User: What surface does this minibinder cover on its target, the bacterial RNA polymerase-binding protein DksA?

Target: MNDKELRKLGKQLEAMKKDIYADVEQTLTEMNTQSGNIPDPNDRASVESDRSFELRLRGREQKLMEKIDEALSRIEDGTYGVCDECGEEIAVKRLEARPVAKYCIDCKTKQEQQEKEQGR

Starting binder: PSEEELERYAKLFIKLANAKSEKEAEEILGKIMNMPSMKEIREIMKKFGSPEEAMKAMDKFYDLL

Predicted structure:
């Protein structure tokens, strides 16, 4: 992977971080404005279900943030874009769609197939 | 973003959740890049389907990234 491609993907990773922060900020603001009294029990149950959904997604976003930080560290260490399973270069097109990918498409496909056969 | 644009992205997320292979999922992810508002897309998904379907789609998206 050349330096131009590496810089582009690094900027994309930083942009993803910014978008996650913005989504979290918007969610927290909306949860604060919805903290008022909701007297209808059916409406209250729906609001509590929505909050549980949003909190689960925030956990997913935190894990993605960790993956982004790891990818940025790999750029700094010079190991970004190398498959952790086979050691081959990960295609730039794959990294453009999935900048935090640690496996090439072939290794990831084999892992996915094995998980399905084991009922996962 | 228009409601039609948000609906298009919401359908892509649902399609992503039903992808049968890593290669199919990667193709759909490429179409999702540069989406406008994640929050608004999630609300449209809940409206078109269910909160459970929306959660499945979002879980798949974060798993694939």
């Amino acid at each position: 992977m050349n330096d131009k491609e590496l810089r582009k993907l690094g900027k994309q990773l930083e942009a993803m971080k910014k978008d996650i922060y913005a989504d979290v900020e918007q969610t927290l603001t909306e949860m604060n404005t919805q903290s008022g009294n909701i007297p209808d029990p059916n409406d209250r149950a729906s609001v509590e279900s929505d909050r549980s959904f949003e909190l689960r997604l925030r956990g997913r976003e935190q894990k993605l943030m960790e993956k982004i930080d790891e990818a940025l560290s790999r750029i700094e260490d010079g190991t970004y874009g190398v498959c952790d399973e086979c050691g081959e270069e990960i295609a730039v097109k794959r990294l453009e769609a999935r900048p935090v990918a640690k496996y090439c498409i072939d290794c990831k496909t084999k892992q996915e197939q094995q998980e399905k056969e084991q009922g996962r | 973003p228009s409601e039609e644009e948000l609906e298009r992205y919401a359908k892509l997320f649902i399609k992503l959740a039903n992808a049968k292979s890593e290669k199919e999922a990667e193709e759909i992810l490429g179409k999702i890049m540069n989406m406008p508002s994640m929050k608004e897309i999630r609300e449209i998904m809940k409206k078109f389907g269910s909160p459970e379907e929306a959660m499945k789609a979002m879980d798949k998206f974060y798993d694939l990234l």

Reply: It covers a mostly helical surface, where the target's hydrophobic Phe53, Leu57 and Leu64 lie among acidic Asp23 and Glu54 and basic Arg56, Arg60, Arg94 and Arg98. All structures and outcomes here are computed, not measured. Each mutant alters the baseline, the best binder so far.

User: What happens with glutamate 22 to leucine, glutamate 26 to serine and aspartate 63 to glycine?

Reply: Both glutamates, on helix 2, form salt bridges with target Arg94, Glu22 also reaches target Arg98, and Asp63, on helix 4, pairs with target Arg60. Predicted affinity falls sharply. No reliable pose emerges, plausibly because three complementary charges vanish together.

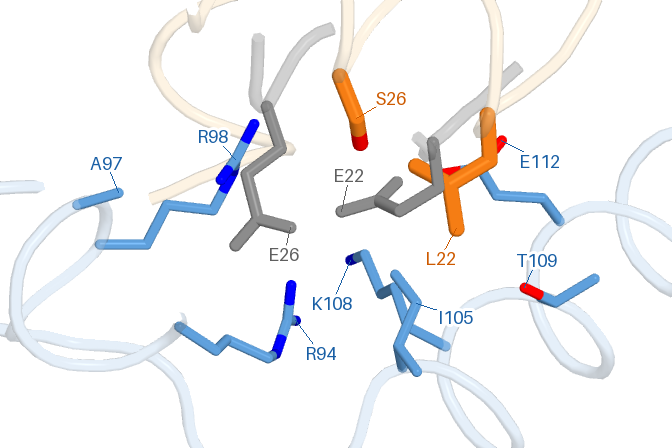
Glutamate 22 to leucine and glutamate 26 to serine, old side chains gray and new orange, with target residues including Arg94 and Arg98 blue. Dashes in these pictures mark polar contacts in a single prediction; the discussion ignores those that don't recur across predictions.

User: And glutamate 26 to arginine, lysine 46 to valine and leucine 65 to isoleucine?

Reply: Glu26 pairs with target Arg94, Lys46 meets target Phe53 and Glu54, and Leu65 touches target Leu64. The mutant underperforms in silico. Its placement is uncertain, though repulsion between arginines may contribute.

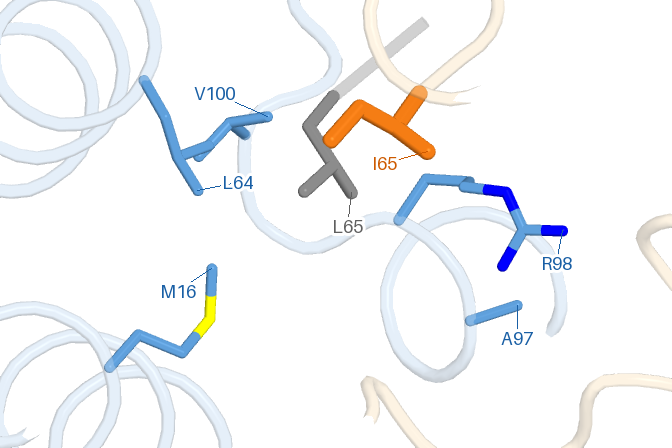
Leucine 65 to isoleucine, with target Leu64 and Arg98.

User: Lysine 20 to arginine, glutamate 22 to methionine and lysine 39 to valine?

Reply: Lys20 makes a backbone hydrogen bond with target Lys116, Glu22 holds its arginines, and Lys39 grazes target Gln26. Predicted affinity barely moves, so the baseline stays. Arg20 and Val39 make no lasting contact, while Met22 rests against target Ile105, Lys108 and Thr109, perhaps offsetting the lost bridges.

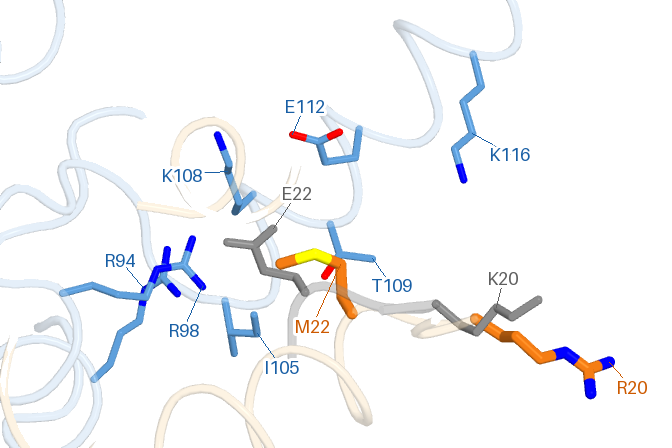
Glutamate 22 to methionine and lysine 20 to arginine, with target Ile105, Lys108 and Lys116.

User: Glycine 49 to glutamate?

Reply: This loop glycine has no stable target partner. The mutant strongly outperforms in silico and becomes the baseline. Glu49 has no partner either, but binder Met58 gains target Phe53 and Arg56, and binder Tyr62 gains target Leu57. A less flexible loop may seat helix 4 better.

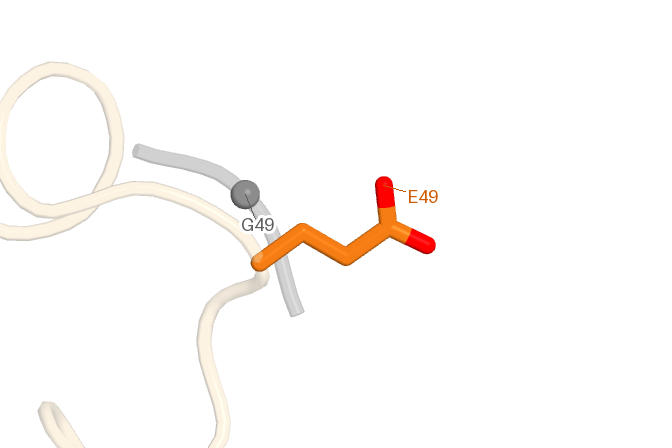
Glycine 49 to glutamate, with no target residue close enough to draw.

User: Proline 36 to alanine?

Reply: Pro36 sits in a loop without persistent target contact. The mutant is expected to be a weaker binder. Ala36 stays unengaged while nearby methionines rearrange around target Met16, leaving the cause unclear.

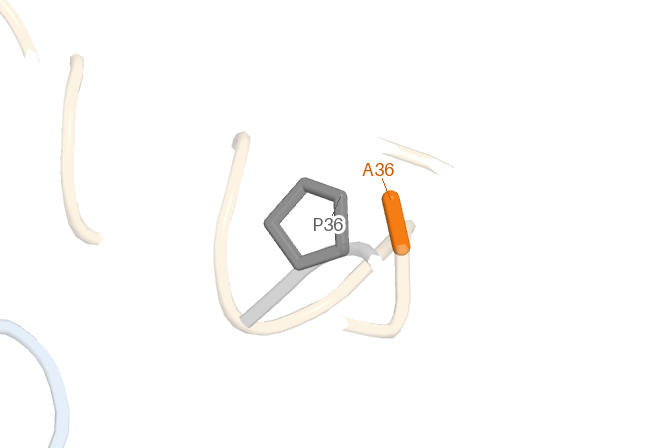
Proline 36 to alanine, with no target residue in range.

User: Methionine 58 to leucine?

Reply: From helix 4, Met58 lies against target Phe53, Arg56 and Leu57. Predicted affinity falls. Leucine keeps only target Leu57, suggesting that its shorter reach matters in this baseline.

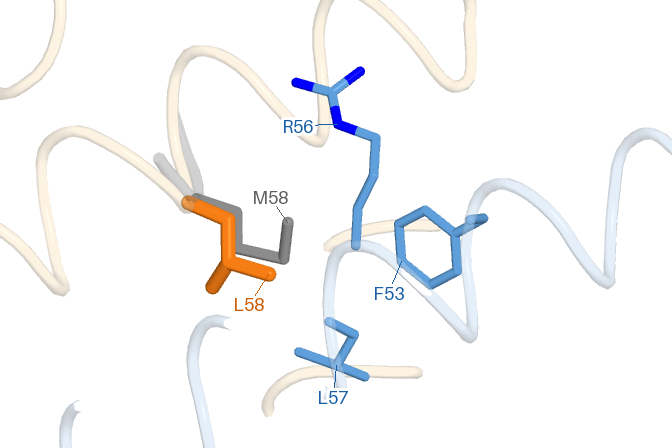
Methionine 58 to leucine, with target Phe53, Arg56 and Leu57.

User: Glutamate 22 to tyrosine, methionine 35 to threonine and tyrosine 62 to aspartate?

Reply: Glu22 bridges its arginines, Met35 touches target Met16, and Tyr62 covers target Leu57, Arg60 and Leu64. The set is predicted to destabilize the complex greatly. The pose shifts, with Tyr22 against target Ile105 and Asp62 pairing with target Arg60. That bridge probably cannot repay the lost packing and charge pairs.

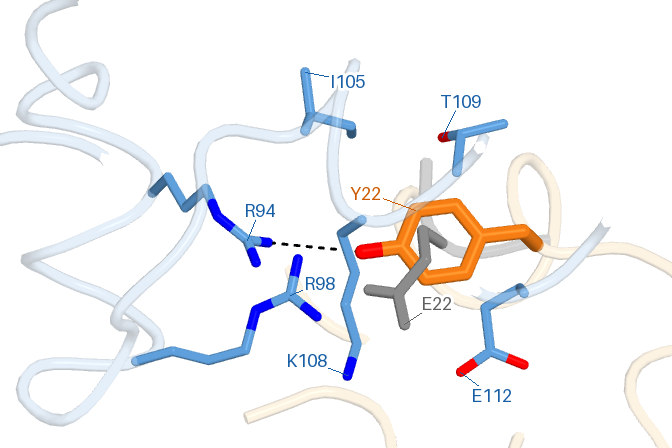
Glutamate 22 to tyrosine, with target Arg94, Arg98 and Ile105.

User: Glutamate 49 to glycine, methionine 58 to leucine and tyrosine 62 to phenylalanine?

Reply: Glu49 has no partner, while the others cover the target's hydrophobic strip. By the model, this mutant is less likely to bind. Phe62 preserves tyrosine's packing, so the restored glycine or Leu58, which loses target Arg56, seems the likelier cause.

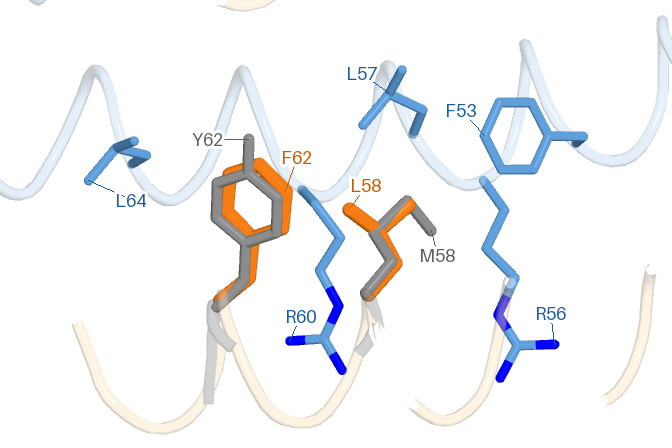
Tyrosine 62 to phenylalanine and methionine 58 to leucine, with target Phe53, Leu57 and Arg60.

User: Glutamate 22 to phenylalanine, aspartate 59 to asparagine and aspartate 63 to glutamate?

Reply: All three pair with target arginines, Asp59 with both Arg56 and Arg60. Predicted affinity drops steeply. Phe22 packs around target Ile105, Asn59 hydrogen-bonds to target Arg60, and Glu63 only brushes it. The missing salt bridges are the likely cost.

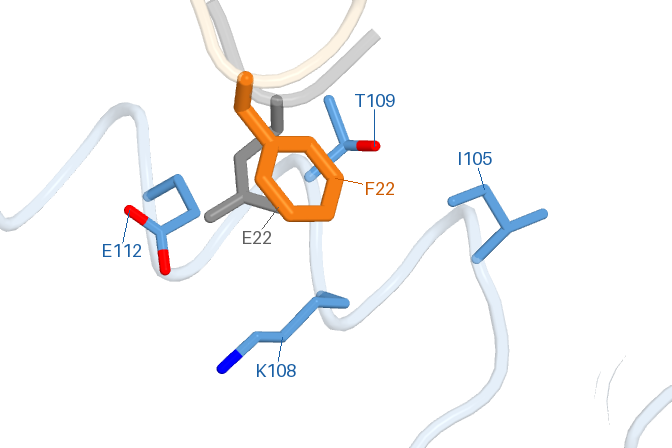
Glutamate 22 to phenylalanine, the old binder overlaid on the new pose, with target Ile105 and Lys108.

User: Glutamate 26 to tyrosine, arginine 42 to lysine and aspartate 63 to glycine?

Reply: Glu26 pairs with target Arg94 and Arg98, Arg42 on helix 3 with target Asp23 and Glu54, and Asp63 with target Arg60. The mutant badly underperforms in silico. It cannot be placed confidently, perhaps because charge pairing suffers on three helices.

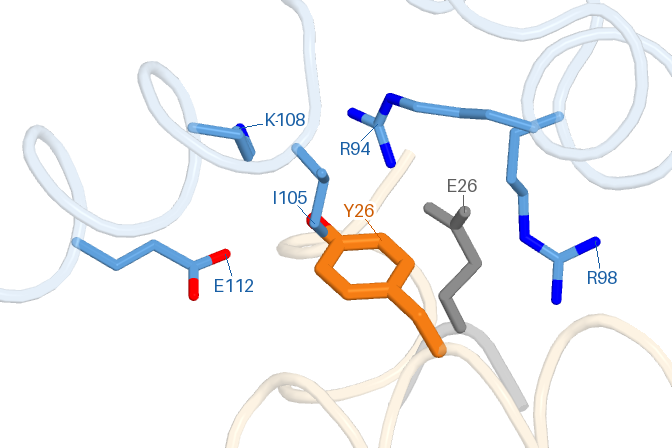
Glutamate 26 to tyrosine, with target Arg94 and Arg98.

User: Tyrosine 9 to alanine, asparagine 34 to proline and glutamate 40 to phenylalanine?

Reply: Only Asn34 reaches the target, skimming its Gln12. The trio is predicted to stabilize the complex and is carried forward. Pro34 settles against target Gln12, binder Met33 gains target Ala97 and Pro99, and binder Met35 gains target Leu64, although binder Met58 disengages. Proline may stiffen the loop, but its effect is not isolated.

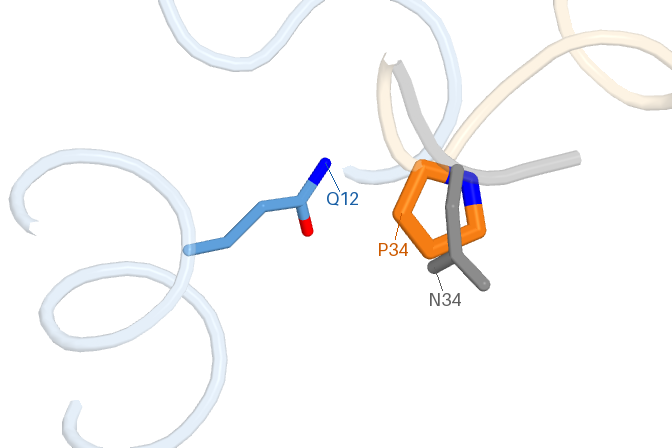
Asparagine 34 to proline, with target Gln12.

User: Isoleucine 14 to glutamate, proline 36 to alanine and glutamate 43 to lysine?

Reply: Pro36 now grazes target Asp19, and the others lack steady partners. In silico the mutant roughly ties the baseline, which stays. Binder Met58 regains its packing while Met33 and Met35 lose contacts, possibly an even trade.

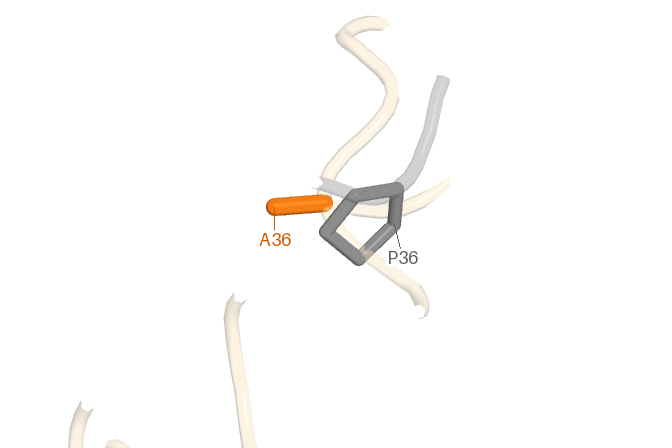
Proline 36 to alanine, with no target residue near enough to show.

User: Leucine 29 to isoleucine, methionine 38 to tyrosine and proline 51 to tyrosine?

Reply: Leu29 touches target Arg98, Met38 nestles among target Asp19, Asp23, Leu57 and Glu61, and Pro51 brushes target Phe53. A much weaker binder is expected. Both tyrosines add hydrogen bonds, but binder Arg42 loses target Asp23 and Thr27, perhaps displaced by bulky Tyr38.

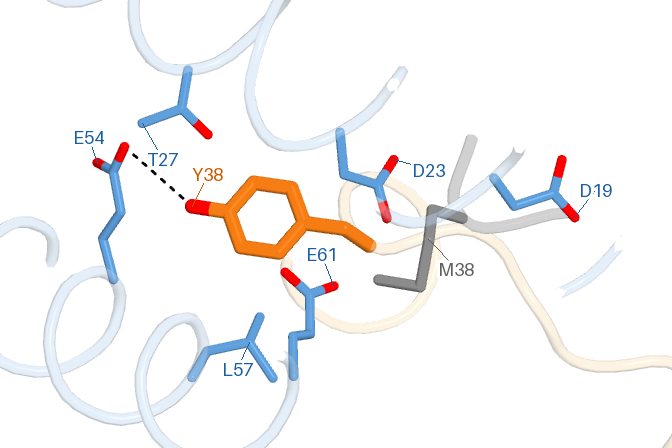
Methionine 38 to tyrosine, with target Asp23, Glu54 and Leu57.

User: Leucine 16 to phenylalanine, proline 34 to asparagine and arginine 42 to tyrosine?

Reply: Leu16 has no target partner, Pro34 meets target Gln12, and Arg42 holds target Asp23, Thr27 and Glu54. Predicted affinity falls a long way. Asn34 lets go, and Tyr42 lies against target Phe53, Glu54 and Leu57, probably a poor exchange for a positive charge between acids.

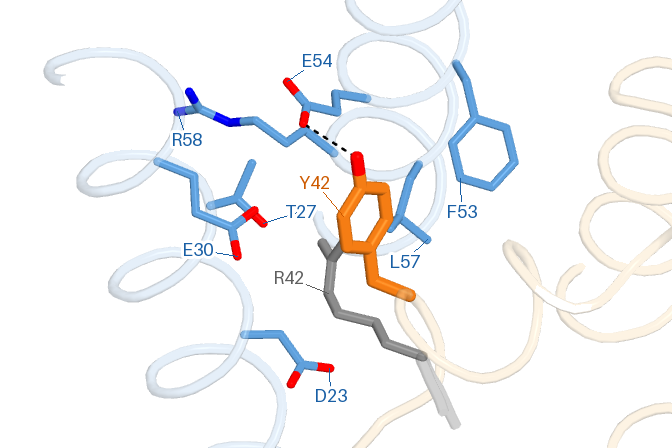
Arginine 42 to tyrosine, with target Asp23, Phe53 and Glu54.

User: Methionine 33 to tyrosine, serine 37 to histidine and methionine 55 to tryptophan?

Reply: Met33 contacts target Ala97 and Pro99, Ser37 skims target Asp19, and Met55 covers target Phe53, Arg56 and Leu57. Binding is far less likely, by the model. Trp55 keeps those partners, but Tyr33 moves to target Gln12 and Met16, and binder Met35 loses its packing. The larger rings may crowd the interface.

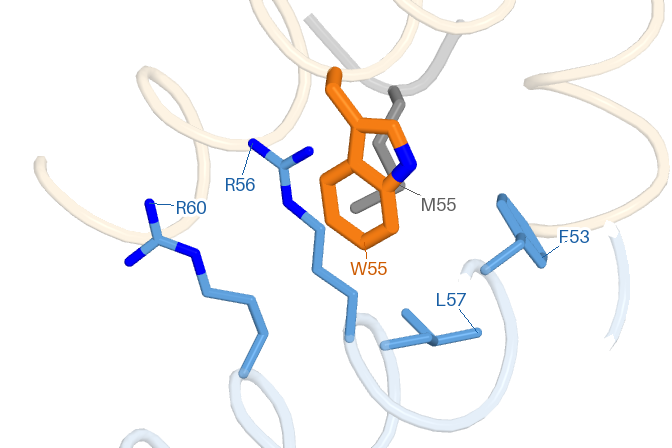
Methionine 55 to tryptophan, with target Phe53, Arg56 and Leu57.

User: Methionine 45 to glutamine, methionine 55 to glutamate and tyrosine 62 to leucine?

Reply: Both methionines touch target Phe53, and Tyr62 covers target Arg60 and Leu64. This mutant underperforms heavily in silico. Gln45 keeps its contact, Glu55 bridges to target Arg56 but leaves the hydrophobic patch, and Leu62 misses target Leu64. Reduced nonpolar coverage is the likely reason.

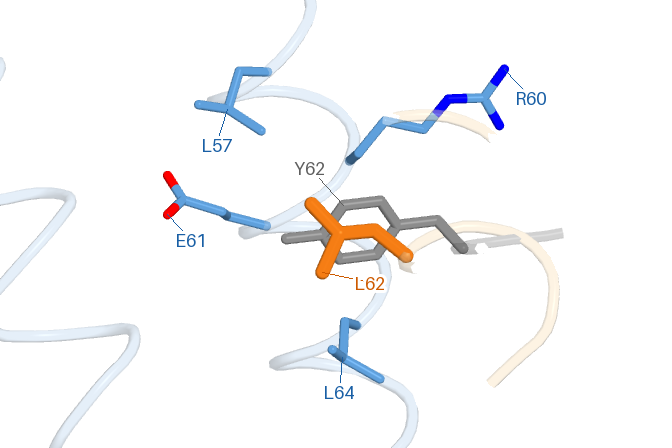
Tyrosine 62 to leucine, with target Arg60 and Leu64.

User: Methionine 35 to arginine, serine 37 to threonine and arginine 42 to tryptophan?

Reply: Met35 rests on target Met16 and Leu64, Ser37 grazes target Asp19, and Arg42 bridges its two acids. These substitutions are predicted to destabilize the complex severely. Arg35 pairs with target Asp23 and Glu61, and Trp42 leans on target Asp50, Phe53 and Glu54. Relocating the charge apparently does not compensate.

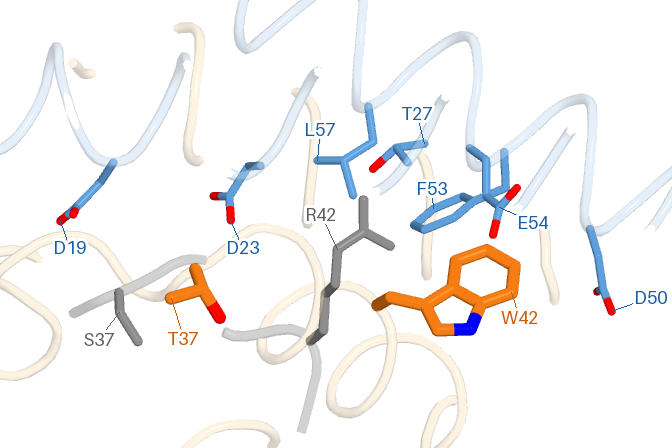
Arginine 42 to tryptophan and serine 37 to threonine, with target Asp23, Phe53 and Glu54.

User: Lysine 15 to glutamate, proline 36 to alanine and methionine 58 to leucine?

Reply: Lys15 and Met58 lack steady contacts in this baseline, and Pro36 brushes target Asp19. Predicted affinity rises, making this the baseline. Leu58 meets target Phe53, Ala36 still brushes target Asp19, and Glu15 is unengaged. Leucine may suit now that methionine has no packing to lose, but the contacts do not settle the cause.

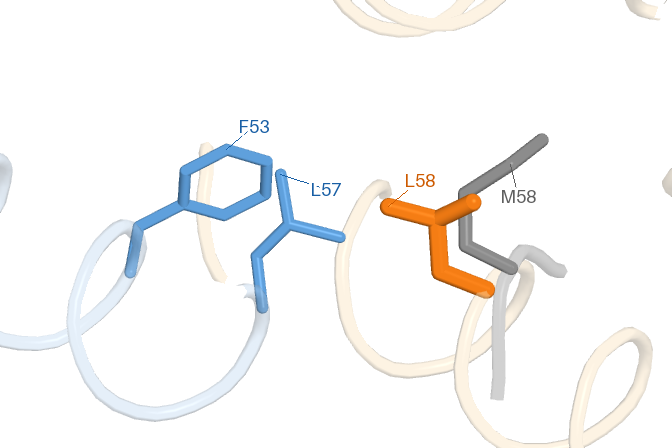
Methionine 58 to leucine, with target Phe53 and Leu57.

User: Which design comes out best?

Reply: That last mutant far outperforms the start in silico, carrying Ala9, Glu15, Pro34, Ala36, Phe40, Glu49 and Leu58.

Its sequence: PSEEELERAAKLFIELANAKSEKEAEEILGKIMPMASMKFIREIMKKFESPEEAMKALDKFYDLL

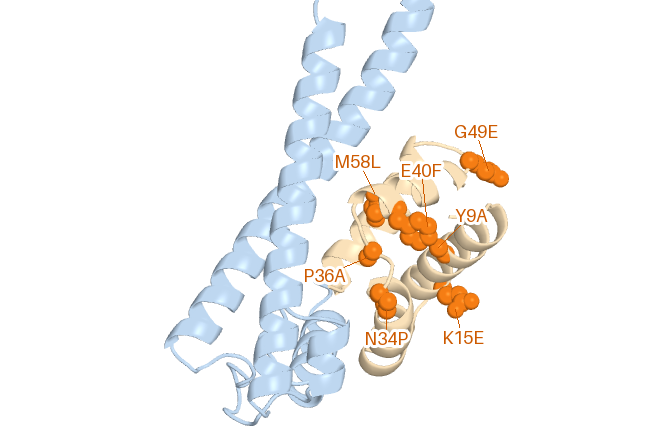
The final complex, target pale blue and binder pale orange, with side chains that differ from the start as orange spheres.

User: What does this target want from a binder?

Reply: The predictions favor matched charges: acids at binder positions 22 and 26 facing target Arg94 and Arg98, aspartates at 59 and 63 by target Arg56 and Arg60, and arginine at 42 between target Asp23 and Glu54. Position 22 tolerates methionine in one combination.

They also favor binder Met38, Met55, Leu58 and an aromatic ring at 62 over the target's Phe53, Leu57 and Leu64 strip, with glutamate rather than glycine at loop position 49.

They disfavor removing several salt bridges, trading hydrophobic packing for charge, and adding bulky rings at 33, 38, 42 or 55, though that evidence comes from combined substitutions. Context matters too: binder Ala36 and Leu58 each lower predicted affinity alone, yet both belong to the best design.